User: The target is a lipocalin-like protein from Actinomycetes: MNEFVGSWELVAAAEEEFPETQYDDGDLVIGDVRLPLDEFNRRWLAGEVFTREPPLAPHTGLTLAIAEDGTFTETGAADISWFDDEGVLEPSARPFDGTLATSPAGTFLLGEEGLQAAVFADAKDLRLRIDDGDTGITDLITTGGNGLLRVMSVITDEMSPCRVRLAYRRT

The starting design is an 82-residue minibinder: QDKREQIAKFMFAIFLLEFGEIILTFFKNNPGKDKEKALEIIDKQIERLEDFLEEHKDLDESFVEEIEDKLEELEDLKEELQ

This is the structural model for those sequences.
Amino acid sequence: MNEFVGSWELVAAAEEEFPETQYDDGDLVIGDVRLPLDEFNRRWLAGEVFTREPPLAPHTGLTLAIAEDGTFTETGAADISWFDDEGVLEPSARPFDGTLATSPAGTFLLGEEGLQAAVFADAKDLRLRIDDGDTGITDLITTGGNGLLRVMSVITDEMSPCRVRLAYRRT
Amino acid sequence: QDKREQIAKFMFAIFLLEFGEIILTFFKNNPGKDKEKALEIIDKQIERLEDFLEEHKDLDESFVEEIEDKLEELEDLKEELQ
Repeated sequence: MNEFVGSWELVAAAEEEFPETQYDDGDLVIGDVRLPLDEFNRRWLAGEVFTREPPLAPHTGLTLAIAEDGTFTETGAADISWFDDEGVLEPSARPFDGTLATSPAGTFLLGEEGLQAAVFADAKDLRLRIDDGDTGITDLITTGGNGLLRVMSVITDEMSPCRVRLAYRRT
Repeated sequence: QDKREQIAKFMFAIFLLEFGEIILTFFKNNPGKDKEKALEIIDKQIERLEDFLEEHKDLDESFVEEIEDKLEELEDLKEELQ
């Protein structure tokens, strides 16, 4: 938790499309890799690049603040298409915020009207699971020095999964 | 494509299961919290998964088997909380 505490400003982003896959009897084949679907899911959510890493391009507009008391607040707006899955680009992407509640099983991010997101953390990872009804959002936040990387996956039963990478710098 | 949609459906089901397991683990480790609310949320997640399997009967058999196994594990965890 202490490594995440601070103020972080978005400096770059990359949108990642779902990789080309072949499905064979419960396994996925992606490039040179063949793996079970549950293993693929785990590695995808962990941010693994299976084909080609999308280039990060300059992108600004979001500020992420994580306080020692567990307050997790993101403010601002960024024109990131993963919030506009219908193809409409608006600078209205709403950040997630709340207060992390720590426990032996991990850390939880609680919404104002009950448990709407769940988080667990280890030394260098925060993992968010946000349930928006028809859409699941997984958010893997890692830090190293003055940098913070977010790998956000959008999961729905109607469209191919997609992933966005957001790079922040400490302010 | 249909293959990508199968994968998306599987990943969504696993998201729901993982979300439920996290909630159960949280309330199991925090015995002063409102257990009735946790059970309501878990019952809702189980219903969503059952509805999901009914809605997506065209899912690959191996995907369905894995989802059903994890659903059974979730139900076992729920019983432990009760």

Where do they meet?

Reply: Mostly along the binder's first helix. Its early turns lie against target F18, L28, L37, W44 and P161, its middle passes the charged target residues R129, D131, D134 and D157, and its far end reaches target F108 and L115. Helices 2 and 3 add contacts alongside. All structures and outcomes here come from computation, not experiment. Each variant is compared with the baseline, the best design so far.

User: What do K3E and R4E do at the binder's N-terminal end?

Reply: Predicted binding is about unchanged. E3 keeps lysine's contact with target Y23, hydrogen-bonds to its backbone and reaches Q22. Position 4 trades contact with target F18 for a hydrogen bond to S160. Gains and losses may cancel, and neither replacement is kept.

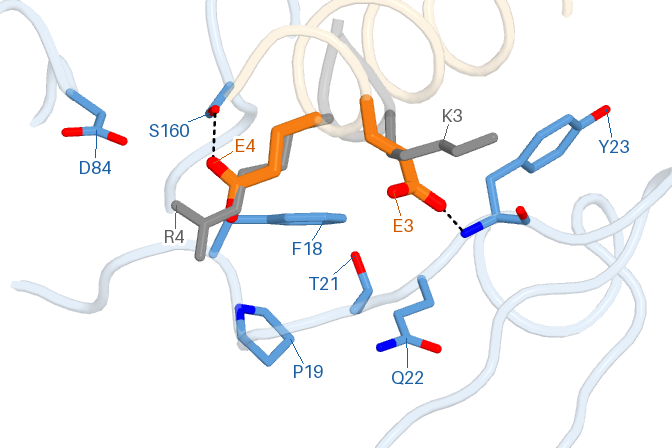
R4E and K3E near target F18, Q22, Y23 and S160, with old side chains gray, new ones orange and target residues blue. The close-ups each come from a single predicted structure, whose polar contacts are dashed; the discussion ignores those that don't recur across predictions.

User: And K3D with L16K, midway along helix 1?

Reply: This pair is predicted to improve binding and becomes the baseline. L16 has no steady partner, whereas K16 forms a salt bridge with target D131 and a hydrogen bond to the G133 backbone. D3 stays against target Y23 and bonds to its backbone. Binder R48 also switches its salt bridge from target D131 to D134. A positive charge plausibly suits this acidic patch, though either replacement could be responsible.

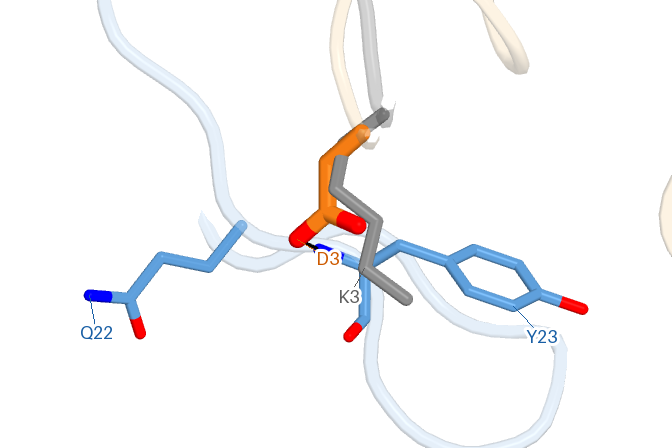
K3D beside target Q22 and Y23.

User: What about E18D in helix 1 and N30I in the following loop?

Reply: The variant scores far below the baseline, with no reliable placement on the target. In the baseline, E18 forms a salt bridge with target R129, while N30 only grazes target S103. Aspartate may be too short for that bridge, but there are no trustworthy new contacts to check.

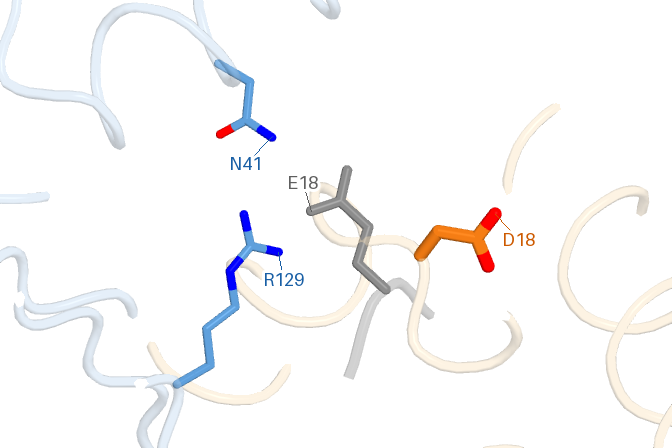
E18D laid onto the earlier design's pose, near target N41 and R129.

User: How do I7L and I22V, toward opposite ends of helix 1, fare?

Reply: They are predicted to destabilize the complex severely. L7 retains target F18 and L28 but loses L37. V22 touches target F108 and A118 as well as isoleucine's partner, F120. Side-chain shape may matter more here than simply being hydrophobic, although the contacts hardly explain so large a drop.

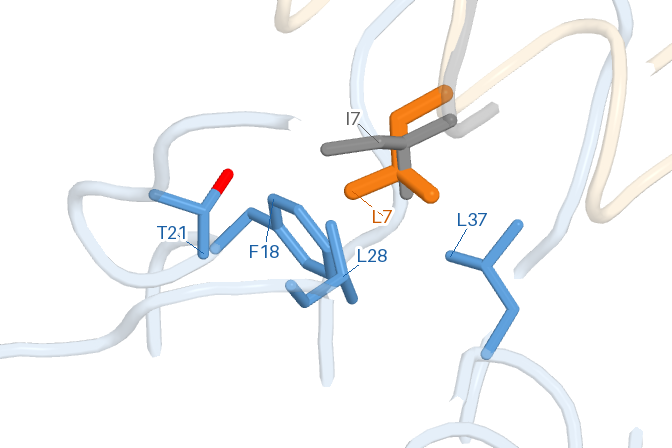
I7L among target F18, T21, L28 and L37.

User: What happens with R4M and A8F, early in helix 1?

Reply: The variant scores level with the baseline, which stays. M4 keeps target F18 and adds T21, and F8 extends alanine's contact with target P161 to F18, M159 and S160. However, binder D3 and S62 lose their hydrogen bonds to target Y23, possibly offsetting the added packing.

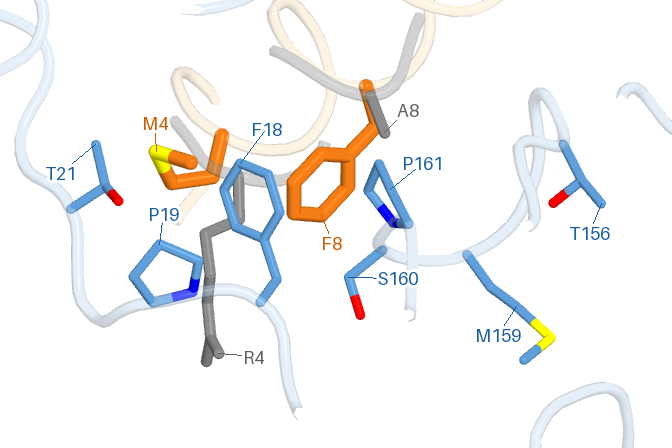
A8F and R4M near target F18, T21, M159 and P161.

User: And D3V with F12Y in helix 1?

Reply: Together they are predicted to impair binding. V3 touches target Q22 and Y23 but lacks aspartate's hydrogen bond. Y12 keeps target T156 and D157 while losing D134 and I155, which suggests that the added hydroxyl shifts the ring.

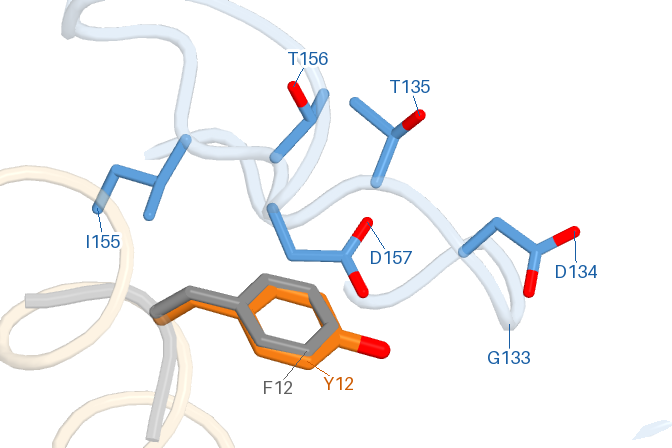
F12Y beside target D134, I155, T156 and D157.

User: What about F15H in helix 1 and F63I in helix 3?

Reply: These are predicted to stabilize the complex, and both carry forward. H15 preserves most of phenylalanine's packing and adds hydrogen bonds to target D131, T138 and the I137 backbone. I63 touches target Y23 and L37, as F63 does. A ring that can satisfy nearby polar groups is a plausible explanation, but F15H is not tested alone.

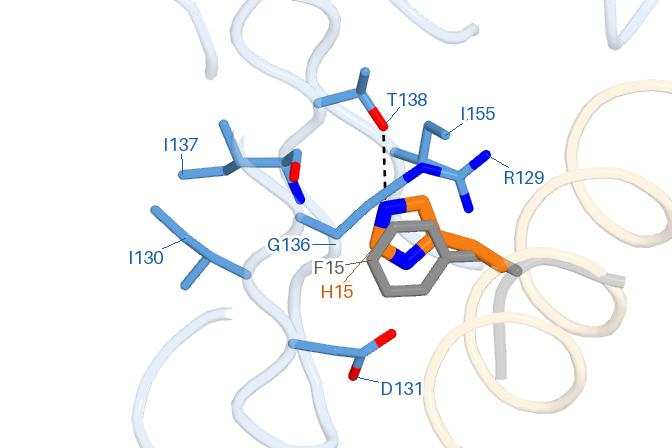
F15H among target R129, D131, I137, T138 and I155.

User: How about K16Y and T25W, both in helix 1?

Reply: Predicted binding is greatly impaired. Y16 retains the hydrogen bond to the target G133 backbone but cannot form the D131 salt bridge, and binder H15 also loses its bond to that aspartate. W25 reaches target A105, where threonine has no steady contact, but apparently cannot compensate.

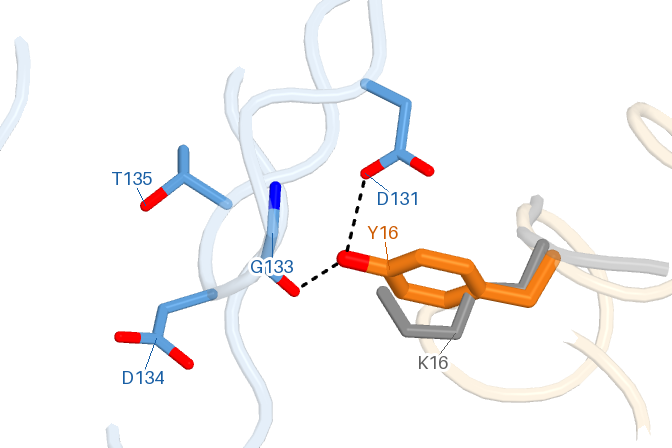
K16Y near target D131, G133 and D134.

User: What do N30T in the loop and E66R in helix 3 do?

Reply: They leave predicted stability about the same and are not adopted. R66 turns a like-charge pairing with target D38 into a salt bridge, but binder F10 loses its contact with D38, perhaps an even trade. T30 gives up only a faint touch on target S103.

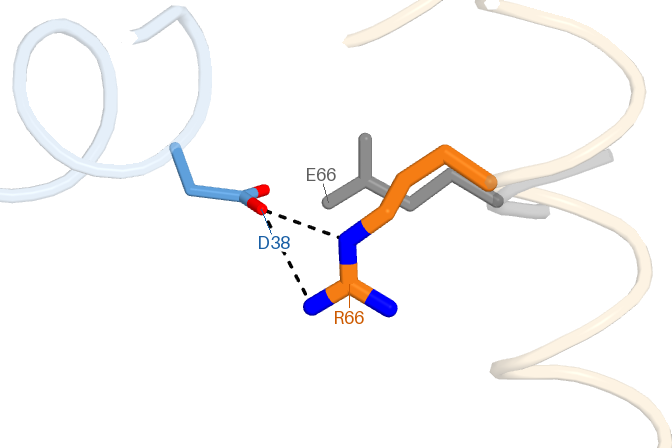
E66R beside target D38.

User: And E36S in helix 2 with D60N in the loop before helix 3?

Reply: This variant scores above the baseline and replaces it. Local contacts do not explain why: position 36 has no steady partner either way, and N60 rests against target Y23 as D60 does. Elsewhere, the backbone of binder K16 gains a hydrogen bond to target D131, while contacts from I22 to target F108 and I41 to target L115 lapse. Removing two negative charges may ease repulsion from this acidic target.

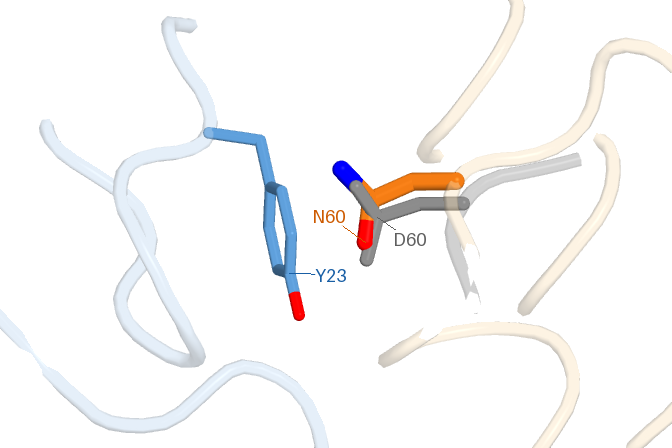
D60N beside target Y23.

User: What follows from A13I and I22L in helix 1?

Reply: The complex is predicted to be strongly destabilized. Position 13 has no steady target contact before or after, and L22 keeps target R129 while adding A118 and F120. Yet binder K16 and Q45 lose hydrogen bonds to target D131, and F12 loses target D134. Either replacement might disturb how the helix sits.

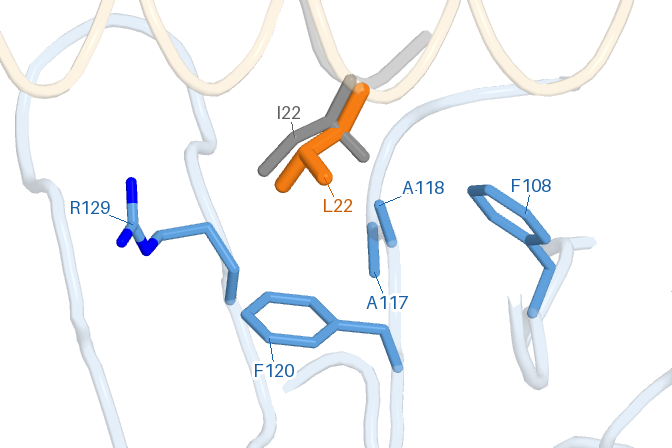
I22L near target A118, F120 and R129.

User: What about E18D with its helix neighbor F19Y?

Reply: The pair scores far below the baseline, and no dependable bound arrangement emerges. In the baseline, E18 pairs with target R129, and F19 lies against target R129, I130 and D131. Both variants containing E18D behave this way, suggesting that glutamate's reach matters, though F19Y may contribute.

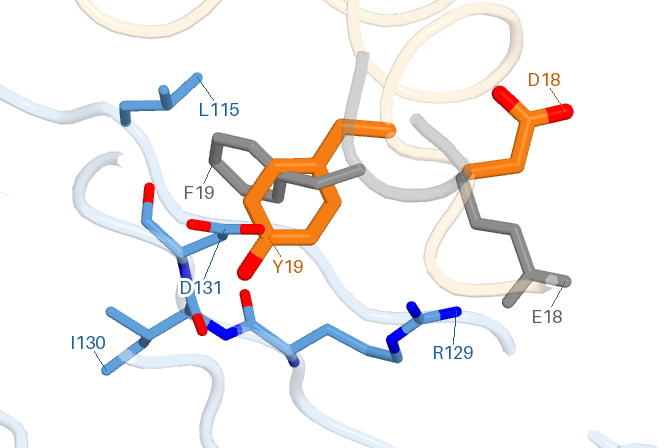
F19Y and E18D with target L115, R129, I130 and D131.

User: How do A8L in helix 1 and E79K in helix 3 compare?

Reply: They score below the baseline. L8 adds target F18 and S160 to alanine's P161 contact, but binder R4 loses target F18 and P19, and D3 loses its bond to target Y23. Position 79 has no steady partner in either form. As with A8F, bulk at position 8 may gain contacts at its neighbors' expense.

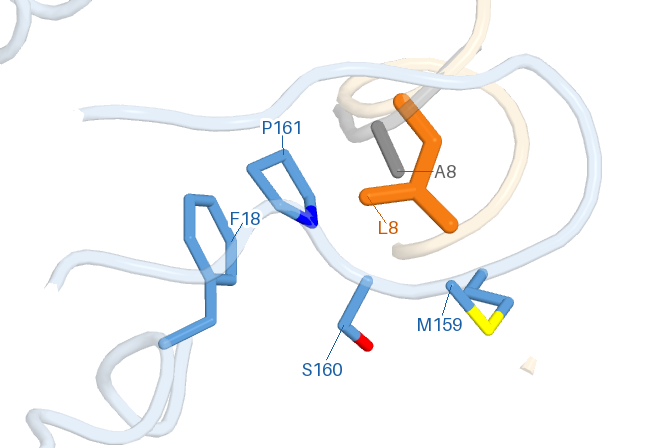
A8L near target F18, S160 and P161.

User: And I7L in helix 1 with N60F in the loop?

Reply: This combination is predicted to impair binding. Here L7 keeps target F18, L28 and L37 but exchanges Y23 for T21. F60 touches target Y23 just as asparagine does, and binder K16 loses its backbone bond to target D131. Both I7L variants fall short, hinting that isoleucine's branching fits better.

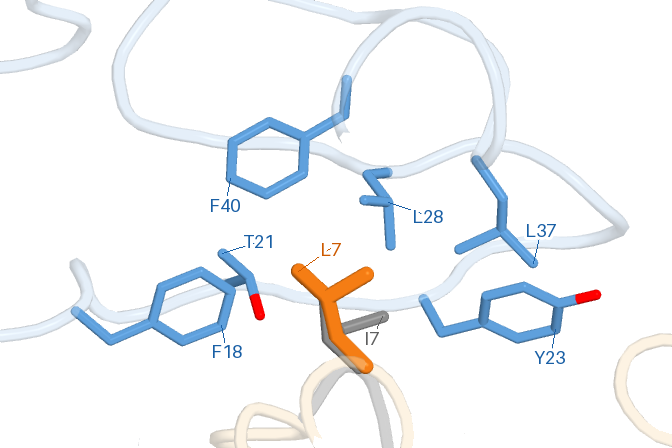
I7L among target F18, T21, Y23, L28 and L37.

User: What if K16Y and F19Y come together?

Reply: They are predicted to destabilize the complex greatly. Y16 merely brushes target G133, giving up lysine's salt bridge and hydrogen bonds. Y19 leaves target R129, I130 and D131 for A117, and binder H15 also loses D131. The polar network around that aspartate appears to unravel.

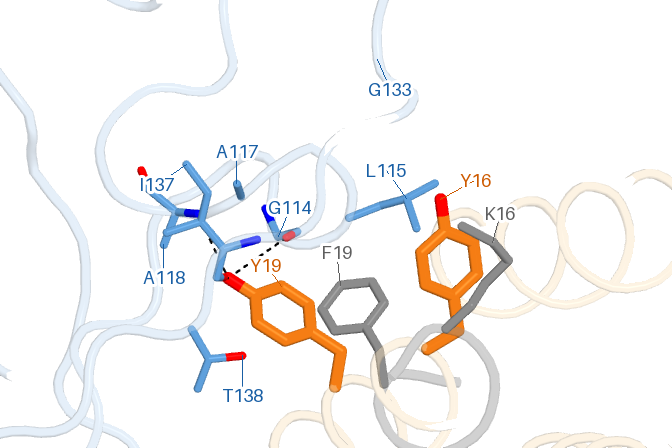
F19Y and K16Y near target L115, A117 and G133.

User: What about F10M in helix 1 and S62M in helix 3?

Reply: The variant scores below the baseline. M10 keeps target L37 and gains Y23, but loses the ring's contacts with D38 and N41. M62 gives up serine's hydrogen bond to target Y23 and finds no steady partner. Flexible methionine may substitute poorly for a broad ring, a small hydroxyl, or both.

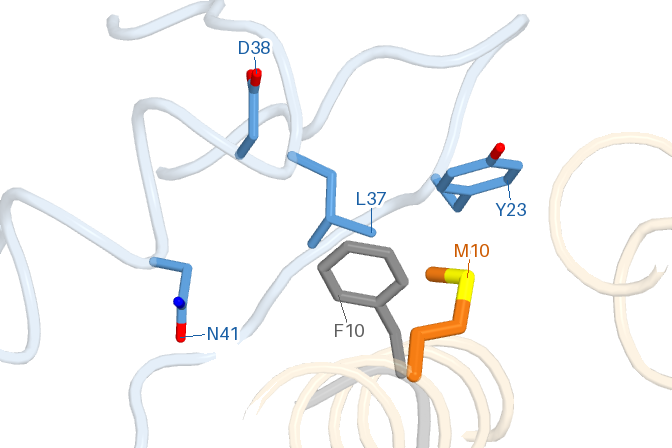
F10M beside target Y23, L37, D38 and N41.

User: How do N30Y in the loop and R48N in helix 2 fare?

Reply: They are predicted to destabilize the complex. Y30 makes fuller contact with target S103, but N48 loses arginine's contact with target G133 and its salt bridges to D134 and D157. Binder K16 and Q45 also lose hydrogen bonds to target D131. Short, neutral asparagine probably cannot link these acidic loops.

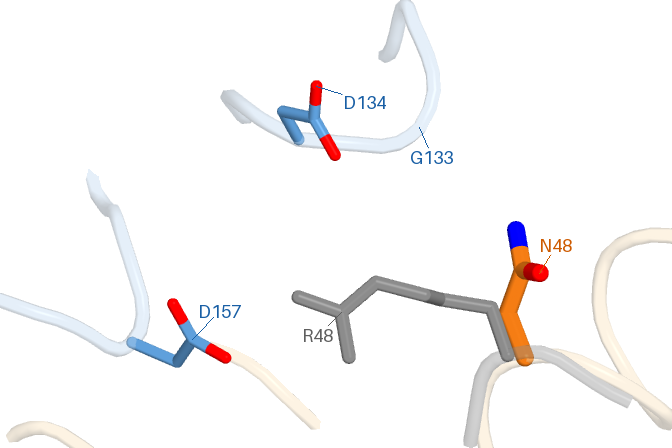
R48N near target G133, D134 and D157.

User: And K16L in helix 1 with Q45F in helix 2?

Reply: These are predicted to impair binding. L16 scarcely reaches target D131 and loses lysine's polar bonds. F45 exchanges a hydrogen bond to the target D131 backbone for packing against L115 and D131. Binder R48 gains a salt bridge to D131, but H15 loses target I137. Hydrophobic contact seems a poor exchange for polar bonding here.

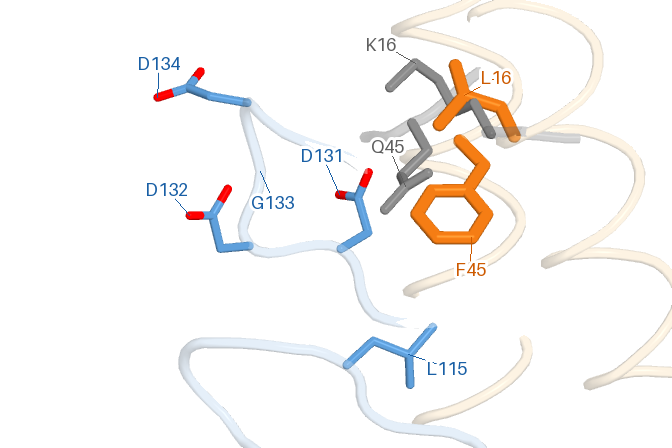
Q45F and K16L near target L115, D131 and G133.

User: Which design comes out best overall?

Reply: The one carrying K3D, F15H, L16K, E36S, D60N and F63I. It scores far above the start, and its interface is confidently predicted: QDDREQIAKFMFAIHKLEFGEIILTFFKNNPGKDKSKALEIIDKQIERLEDFLEEHKDLNESIVEEIEDKLEELEDLKEELQ

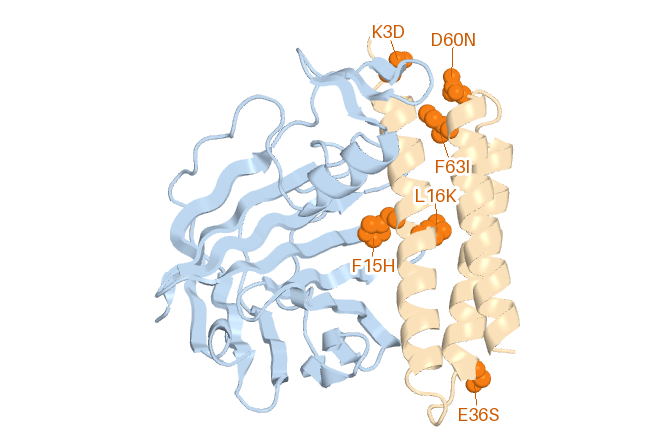
The whole final complex, with the target pale blue, the binder pale orange and side chains that differ from the start as orange spheres.

User: What does this target want from a binder?

Reply: The predictions favor a helix that combines hydrophobic packing with a polar network, although paired replacements make each single-position preference an inference. Binder I7, F10 and M11 cover the target surface around F18, L37 and W44, while F12 and F19 place plain aromatic rings against target I155 and I130, respectively.

Around target D131, the favored side chains offer hydrogen bonds or positive charge: histidine at 15, lysine at 16 and glutamine at 45. Long charged residues flank them, with R48 reaching target D134 and D157, and E18 reaching target R129. Small polar D3, N60 and S62 join hydrophobic I63 around target Y23, and neutral residues at 36 and 60 appear preferable to acidic ones.

The predictions disfavor variants that shorten E18, remove the charge at 16 or 48, put tyrosine at 12 or 19, or reshape I7, F10 or I22. Extra bulk at 8 and a salt bridge from 66 bring no evident gain, so a new contact needs weighing against those its neighbors lose.